Designing a minibinder for an arrestin C-terminal-like domain-containing protein

The starting design is a 63-residue minibinder that lays its third strand alongside a strand of the target, an arrestin C-terminal-like domain-containing protein from Percomorphaceae fish. Every structure here is a model, and every statement about binding comes from calculation rather than experiment.

Target: MFKHAIQNFSISFDSRVVNGKPTFSKGDMVTGHISFDLSKDTSVTSLTIKLKGGASVHWSSGSRKHRRYHSAKVDFFSSESAILQEKQGAISTGQEKLQAGRHVFPFSCQLPQGDFPSSFHGVHGQIEYTLTVSIHRPWHLSKDFVTELNFVNHVDTNKPDLWAPLIGSNSKTLCCLWCASGPITMTVKAEKTVFSPGETAKITCEFSNASSRTVTPRLKLQQKQAFFSHERTTAKVVCLHLASVTGESVGPNTSDVHSEIKLHIPSSASCTISHCSILEVHYNIEVSLCIKGSHDLTVLFPIILCDTPTHNPPSFLS

Starting design: MKLRLNREEFREVLEELARRFVFPRETLDELLSRLPDGGQAEIDIELDANGRIISIEIRPDRR

Predicted complex (target, then binder):
Amino acid sequence: MFKHAIQNFSISFDSRVVNGKPTFSKGDMVTGHISFDLSKDTSVTSLTIKLKGGASVHWSSGSRKHRRYHSAKVDFFSSESAILQEKQGAISTGQEKLQAGRHVFPFSCQLPQGDFPSSFHGVHGQIEYTLTVSIHRPWHLSKDFVTELNFVNHVDTNKPDLWAPLIGSNSKTLCCLWCASGPITMTVKAEKTVFSPGETAKITCEFSNASSRTVTPRLKLQQKQAFFSHERTTAKVVCLHLASVTGESVGPNTSDVHSEIKLHIPSSASCTISHCSILEVHYNIEVSLCIKGSHDLTVLFPIILCDTPTHNPPSFLS
Amino acid sequence: MKLRLNREEFREVLEELARRFVFPRETLDELLSRLPDGGQAEIDIELDANGRIISIEIRPDRR
């Protein structure tokens, strides 16, 4: 067995880790250490870091014989910097060899300034950020090591309307040919429009069931992923349910039922994405009364998911 | 199910999708602007057993 010159490559980041990925926001420095072993004294011309961010979408439609393919790609940025560079500011006398053994290099690179969307992996596309370490040697293809980063774009939460309650109501009367069935009504309130992954949303409900049926309330967190092809000639939307909870049933002819139903937002949920031209992510809380043998009675609350409240809460809340 | 829609019918469907918060209204306005004069849009809709939307695909037709 022969050995490759570069062995046991690893990279560590100084940042927090979420779901196994180093996590960053606008304006952060990406810092950490890289390490690798050399099996022999090795000439290295440079050690570079490349930061890349972009989005891509792809799906198909039609029959097996007449498939149409839809895709788009957007590059947000690509930047490269050196960790180790042989000819920085001076004439090199020759190639320096790194000795056999372990090498550890600190790195520090600035995420480009800009309003970039959060990392996301969806049904028909993704928003990805990568850091690539490249080891360049004379007369060799570069040796590249790629790490995926998690980028979080913070929503501006200093807008009072994001903290305003959402209120909705709906009603229906079941068709009954030989008797008057009273209405089924609900009035529901969410205390605010903005929530964080991991938060528990409190939904205040008033139910009235003047019908002969038992009705069952249910809350769902809905995620809508929207994908747009190149030149925006097609759009695809998928709707997913990320969480649900069922409240206490309301029996026939029962009025003035007051309930507080709590919906847990998964800590793994992605943030709302509205500033990417080919990929958007939006959220609703659906409040429904499930009526056996009839369509559900529904209220939808459009909400915004954002990561981590800032240290400066909105002044209108204090 | 599959729908082929003229401009007015397409607008009506897009307005309903906006009421269901499928897209922001400005996104639906952009999709409507892509339909050529006299063209038809195709919409594929998949529903679950309760009539909730699972997926939608929107294709403005080209002439």

The binder's Ile54, Ile56 and Ile58 form backbone hydrogen bonds with the target's Cys239, Val237 and Ala235, respectively. Beside this pairing, the binder's second helix and the loop before it cover a largely nonpolar surface. The binder's Glu30, Glu42 and Glu57 form salt bridges with the target's Arg232, Arg68 and Lys236.

1. What happens with arginine in place of Phe21, leucine in place of Pro24 and phenylalanine in place of Ile56? In the binder's loop, Phe21 rests on the target's Leu300 and Pro302, and Pro24 on its His282, while Ile56 pairs with its Val237. Predicted binding is weaker, so the starting sequence remains the working design. Arg21 keeps Pro302 but loses Leu300, Leu24 reaches the target's Ser274 and Glu280 as well, and Phe56 leans on Val237. The binder's Leu31 and Ile53 lose contacts. A charge on a nonpolar patch may be costly, but no substitution can be blamed individually.

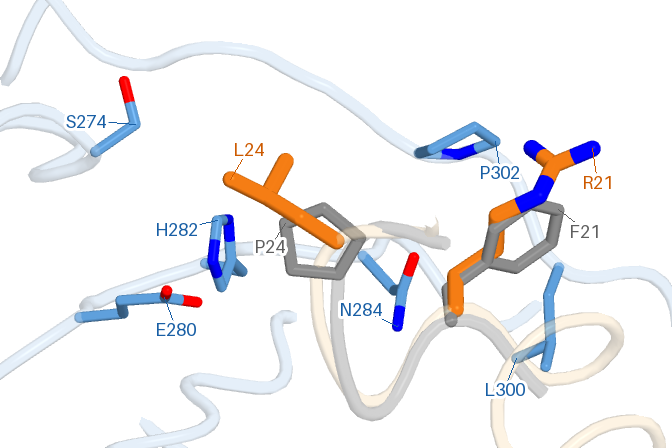
Arginine in place of Phe21 and leucine in place of Pro24 near the target's His282, Leu300 and Pro302, with old side chains gray, new ones orange and target residues blue. These views use one predicted model apiece and draw its polar contacts as dashes; the description keeps to bonds found in a majority of the models.

2. How about leucine in place of Phe21, whose ring lies on the target's Leu300 and Pro302? Predicted affinity is higher, and this becomes the working design. Leu21 keeps both partners and adds the target's Asn284. A smaller side chain that is still hydrophobic probably fits the site more closely.

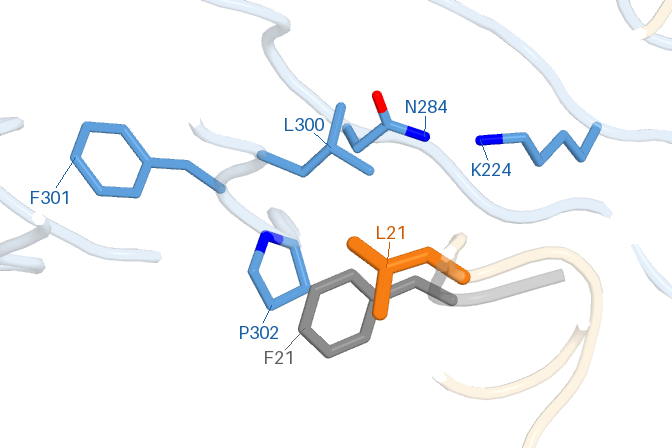
Leucine in place of Phe21, with the target's Asn284, Leu300 and Pro302.

3. Does methionine in place of Ile58 matter, when the old residue bonds to the target's Ala235 through its backbone? The substitution is expected to reduce affinity and is dropped. The backbone bond survives, and the binder's Arg34 even gains contact with the target's Arg232, so the contacts do not explain the loss. Isoleucine, branched at its beta carbon, may support the strand better than flexible methionine.

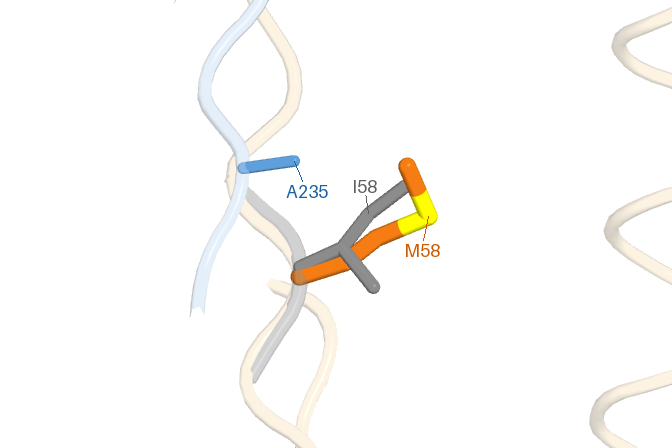
Methionine in place of Ile58, beside the target's Ala235.

4. What follows from phenylalanine in place of Arg20, aspartate in place of Asn50 and leucine in place of Ile54? Arg20 grazes the target's Lys224 and Leu300, Asn50 brushes its His295, and Ile54 pairs with its Cys239. Predicted affinity is lower, and none is kept. Phe20 settles against the target's Lys224, Val237 and Cys239, Asp50 makes no lasting contact, and Leu54 keeps the pairing. However, the binder's Leu21 loses Asn284, Leu300 and Pro302. The new ring may gain its contacts at its neighbor's expense.

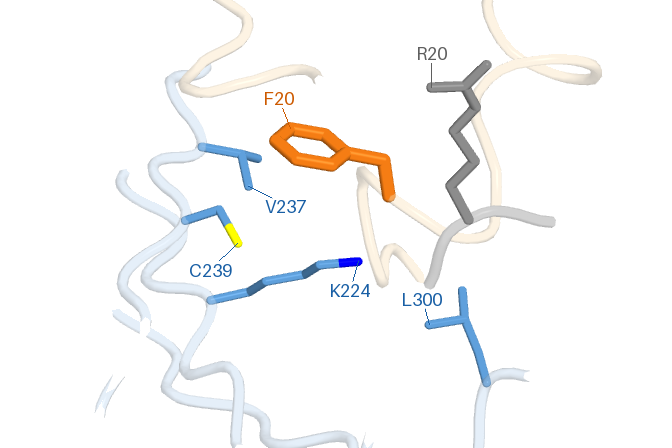
Phenylalanine in place of Arg20, with the target's Lys224, Val237, Cys239 and Leu300.

5. Suppose we put lysine in place of Glu30, lysine in place of Arg52 and arginine in place of Glu57? Glu30 forms a salt bridge with the target's Arg232, and Arg52 with its Glu286 and Asp296. Glu57 bridges to its Lys236 and hydrogen bonds to its Trp59, Ser61 and His70. Predicted binding is far weaker, and the working design stands. The variant cannot be placed reliably, so its contacts are unknown. Turning acids into bases opposite Arg232 and Lys236 plausibly replaces attraction with repulsion, though this step cannot apportion the effect.

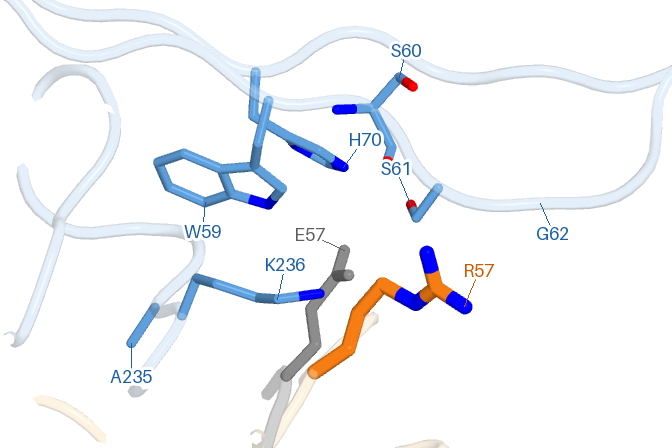
Arginine in place of Glu57, overlaid on the earlier design's pose, near the target's Trp59, Ser61, His70 and Lys236.

6. What does leucine in place of Ile54, the backbone partner of the target's Cys239, do alone? Predicted affinity is about the same, and isoleucine stays. The pairing persists, although the binder's Ile53 loses contact with Cys239. A backbone bond can apparently accommodate either isomer here, which points toward position 20 or 50, or the combination, for the loss in step 4.

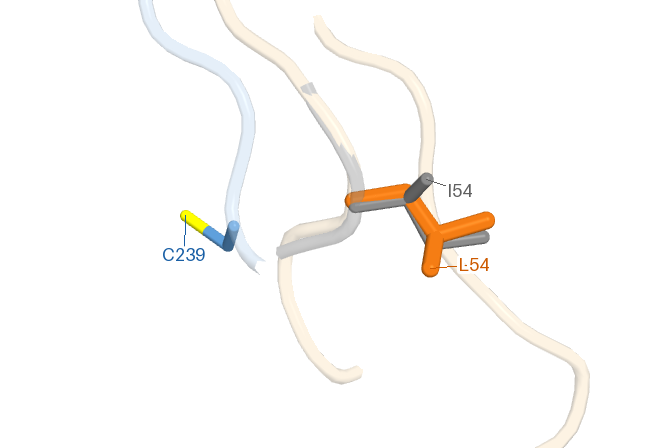
Leucine in place of Ile54, beside the target's Cys239.

7. And arginine in place of Glu42? Despite its salt bridge with the target's Arg68 in the starting model, Glu42 has no persistent partner in the working design. Predicted binding is essentially unchanged, and the substitution is left out. Arg42 finds no partner either, while the binder's Glu57 loses its salt bridge to the target's Lys236. An intermittent charge pair probably contributes little.

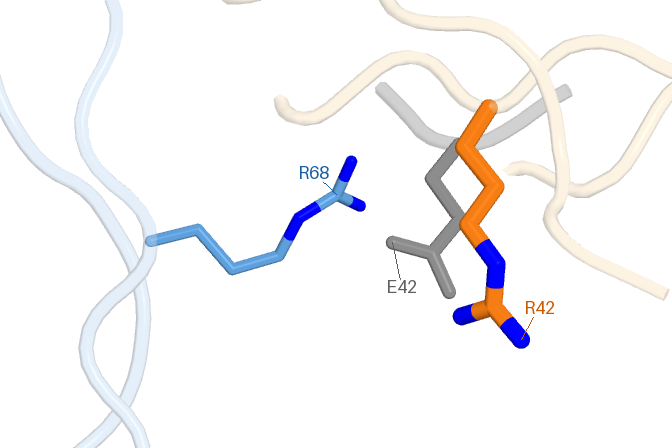
Arginine in place of Glu42, with the target's Arg68.

8. What comes of leucine in place of Pro60, which sits against the target's Thr233 near the end of the binder's third strand? This is expected to enhance affinity, and it joins the working design. Leu60 keeps the contact and adds a backbone hydrogen bond with Thr233. Proline has no amide hydrogen to donate, so replacing it likely lets the strand pairing extend.

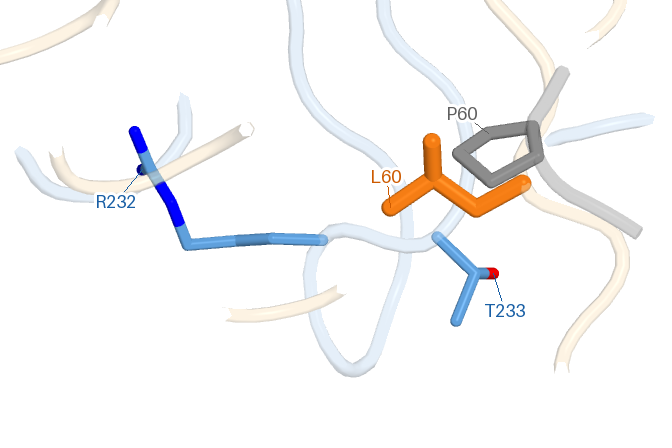
Leucine in place of Pro60, with the target's Arg232 and Thr233.

9. How does the binder fare with phenylalanine in place of Leu31, valine in place of Ile56 and proline in place of Arg62? At this point Leu31 only skims the target's Arg232, Ile56 pairs with its Val237, and Arg62 lightly meets its Glu231 and Thr233. Predicted binding is stronger, and all three are carried forward. Phe31 nestles against the target's Phe228 and Ala235, Val56 keeps the pairing, and Pro62 has no stable contact. The binder's Thr27 loses a hydrogen bond to the target's Glu280. Better nonpolar packing could contribute, but the gain belongs to the set.

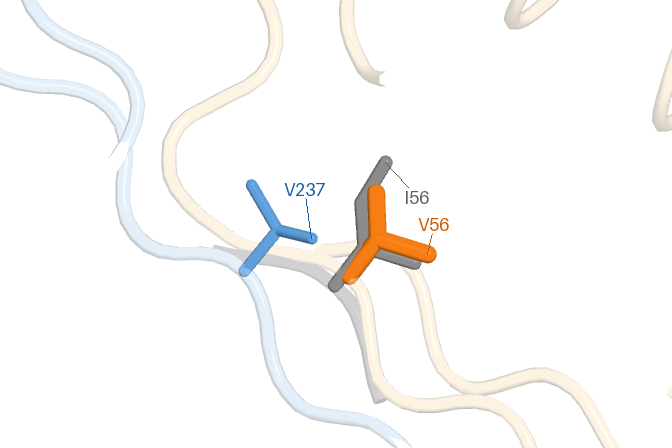
Valine in place of Ile56, beside the target's Val237.

10. What about glutamate in place of Val56, the backbone partner of the target's Val237? Predicted affinity is far lower, so valine stays. Glu56 keeps the backbone bond and lies against Val237, and the binder's Glu57 gains a hydrogen bond to the target's His70. The likely cost is pressing a charged group against a hydrophobic residue, where it sheds water without finding a countercharge.

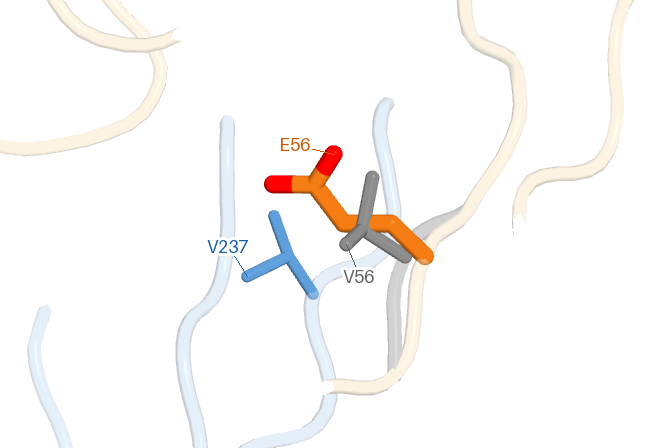
Glutamate in place of Val56, beside the target's Val237.

11. What would glutamate in place of Ala49 do, in a binder loop that only brushes the target's His295? Predicted binding hardly changes, and alanine is retained. Glu49 holds no lasting contact and presumably stays in water, where a charge costs little.

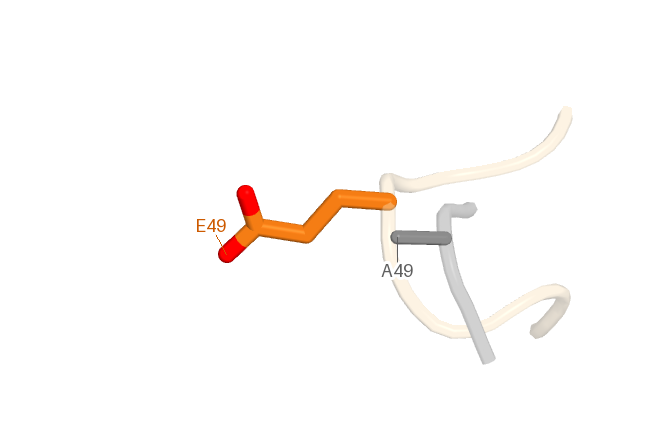
Glutamate in place of Ala49, with no target residue near enough to be drawn.

12. Does methionine in place of Phe31 make a difference, given that the ring meets the target's Phe228 and Ala235? Predicted affinity stays about level, and the working design keeps phenylalanine. Met31 retains only a glancing contact with Ala235. The ring's packing thus seems dispensable, which cautions against crediting it with the gain in step 9.

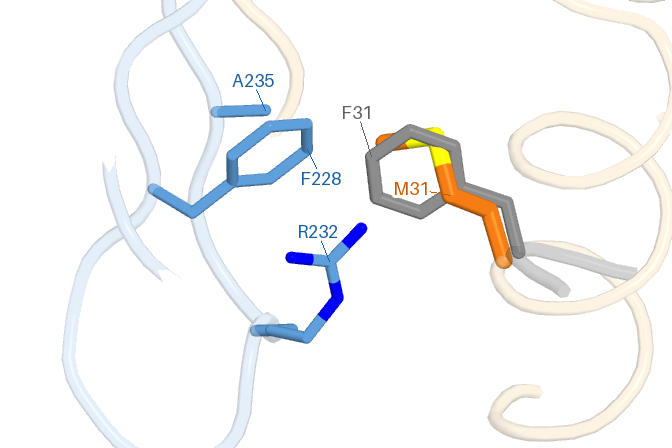
Methionine in place of Phe31, with the target's Phe228, Arg232 and Ala235.

13. What is the effect of phenylalanine in place of Glu57, which now hydrogen bonds to the target's Trp59 and Ser61 and touches its Lys236? Predicted binding is much the same, so glutamate remains. Phe57 lies against the target's Trp59, Ser61, His70 and Thr234, while the binder's Glu42 loses its salt bridge with the target's Arg68, present again in the working design. Ring packing may roughly compensate for the lost polar bonds.

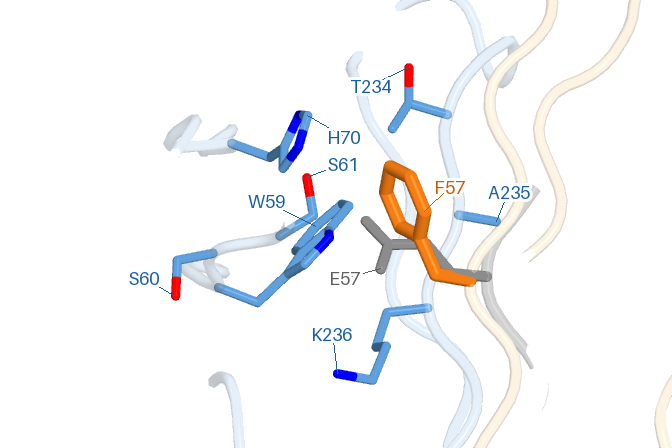
Phenylalanine in place of Glu57, with the target's Trp59, Ser61, His70, Thr234 and Lys236.

14. What if phenylalanine in place of Glu57 comes with lysine in place of Val22 and lysine in place of Arg59? Glu57 bonds to the target's Trp59 and Ser61, Val22 rests on its Val237, and Arg59 sits near its similarly charged Arg68. The combination is expected to reduce affinity and is not adopted. Phe57 again meets Trp59, Ser61 and His70, and Lys59 remains near Arg68. Lys22 shifts onto the target's Leu300 and Pro302, and the binder's Leu21 loses its packing there, though it gains a backbone hydrogen bond to the target's Asn284. Since Phe57 alone makes little difference, the rearranged loop is a reasonable but unproven suspect.

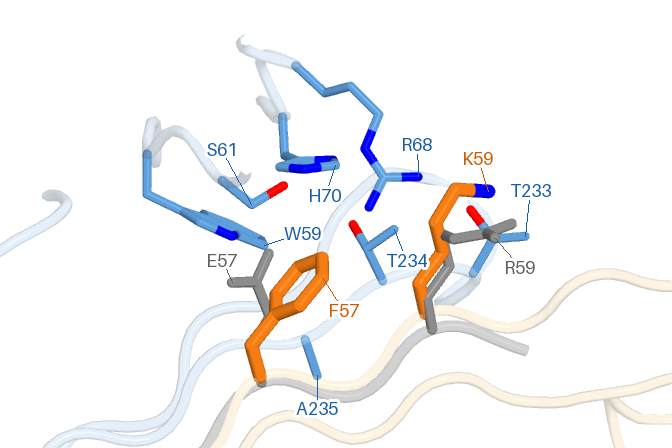
Phenylalanine in place of Glu57 and lysine in place of Arg59, with the target's Trp59, Ser61, Arg68 and His70.

The best design is the one from step 9, carrying Leu21, Phe31, Val56, Leu60 and Pro62. Its interface is modelled with confidence, and its predicted binding is far stronger than the starting design's.

Final design: MKLRLNREEFREVLEELARRLVFPRETLDEFLSRLPDGGQAEIDIELDANGRIISVEIRLDPR

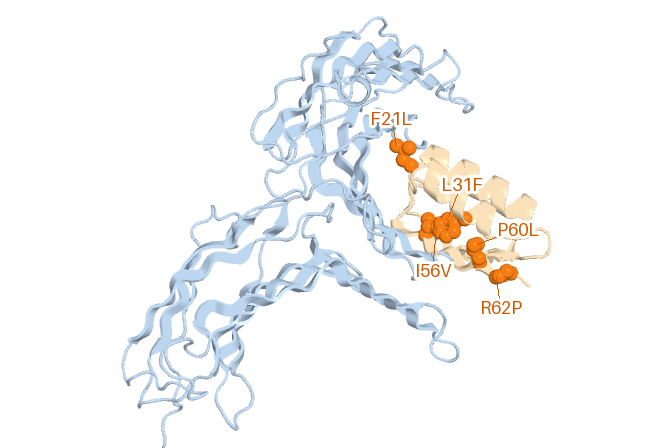
The final complex, with the target pale blue, the binder pale orange and side chains that differ from the start as orange spheres.

The predictions favor a binder strand paired with the target from Cys239 to Thr233, through binder positions 54, 56, 58 and 60. They favor isoleucine or leucine at 54, a compact hydrophobic residue such as valine at 56, isoleucine over methionine at 58, and leucine over proline at 60. Alongside, they favor leucine at binder position 21, on the target's Asn284, Leu300 and Pro302, with the binder's Val22 and Phe23 covering the target's Val237.

Binder position 31 accepts phenylalanine or methionine, 57 accepts glutamate or phenylalanine, and 42 and 49 tolerate the charge changes tried. The models argue against an acid at 56, against making 30 and 57 basic together opposite the target's Arg232 and Lys236, and against changes that pull Leu21 off its patch, even when they add contacts elsewhere.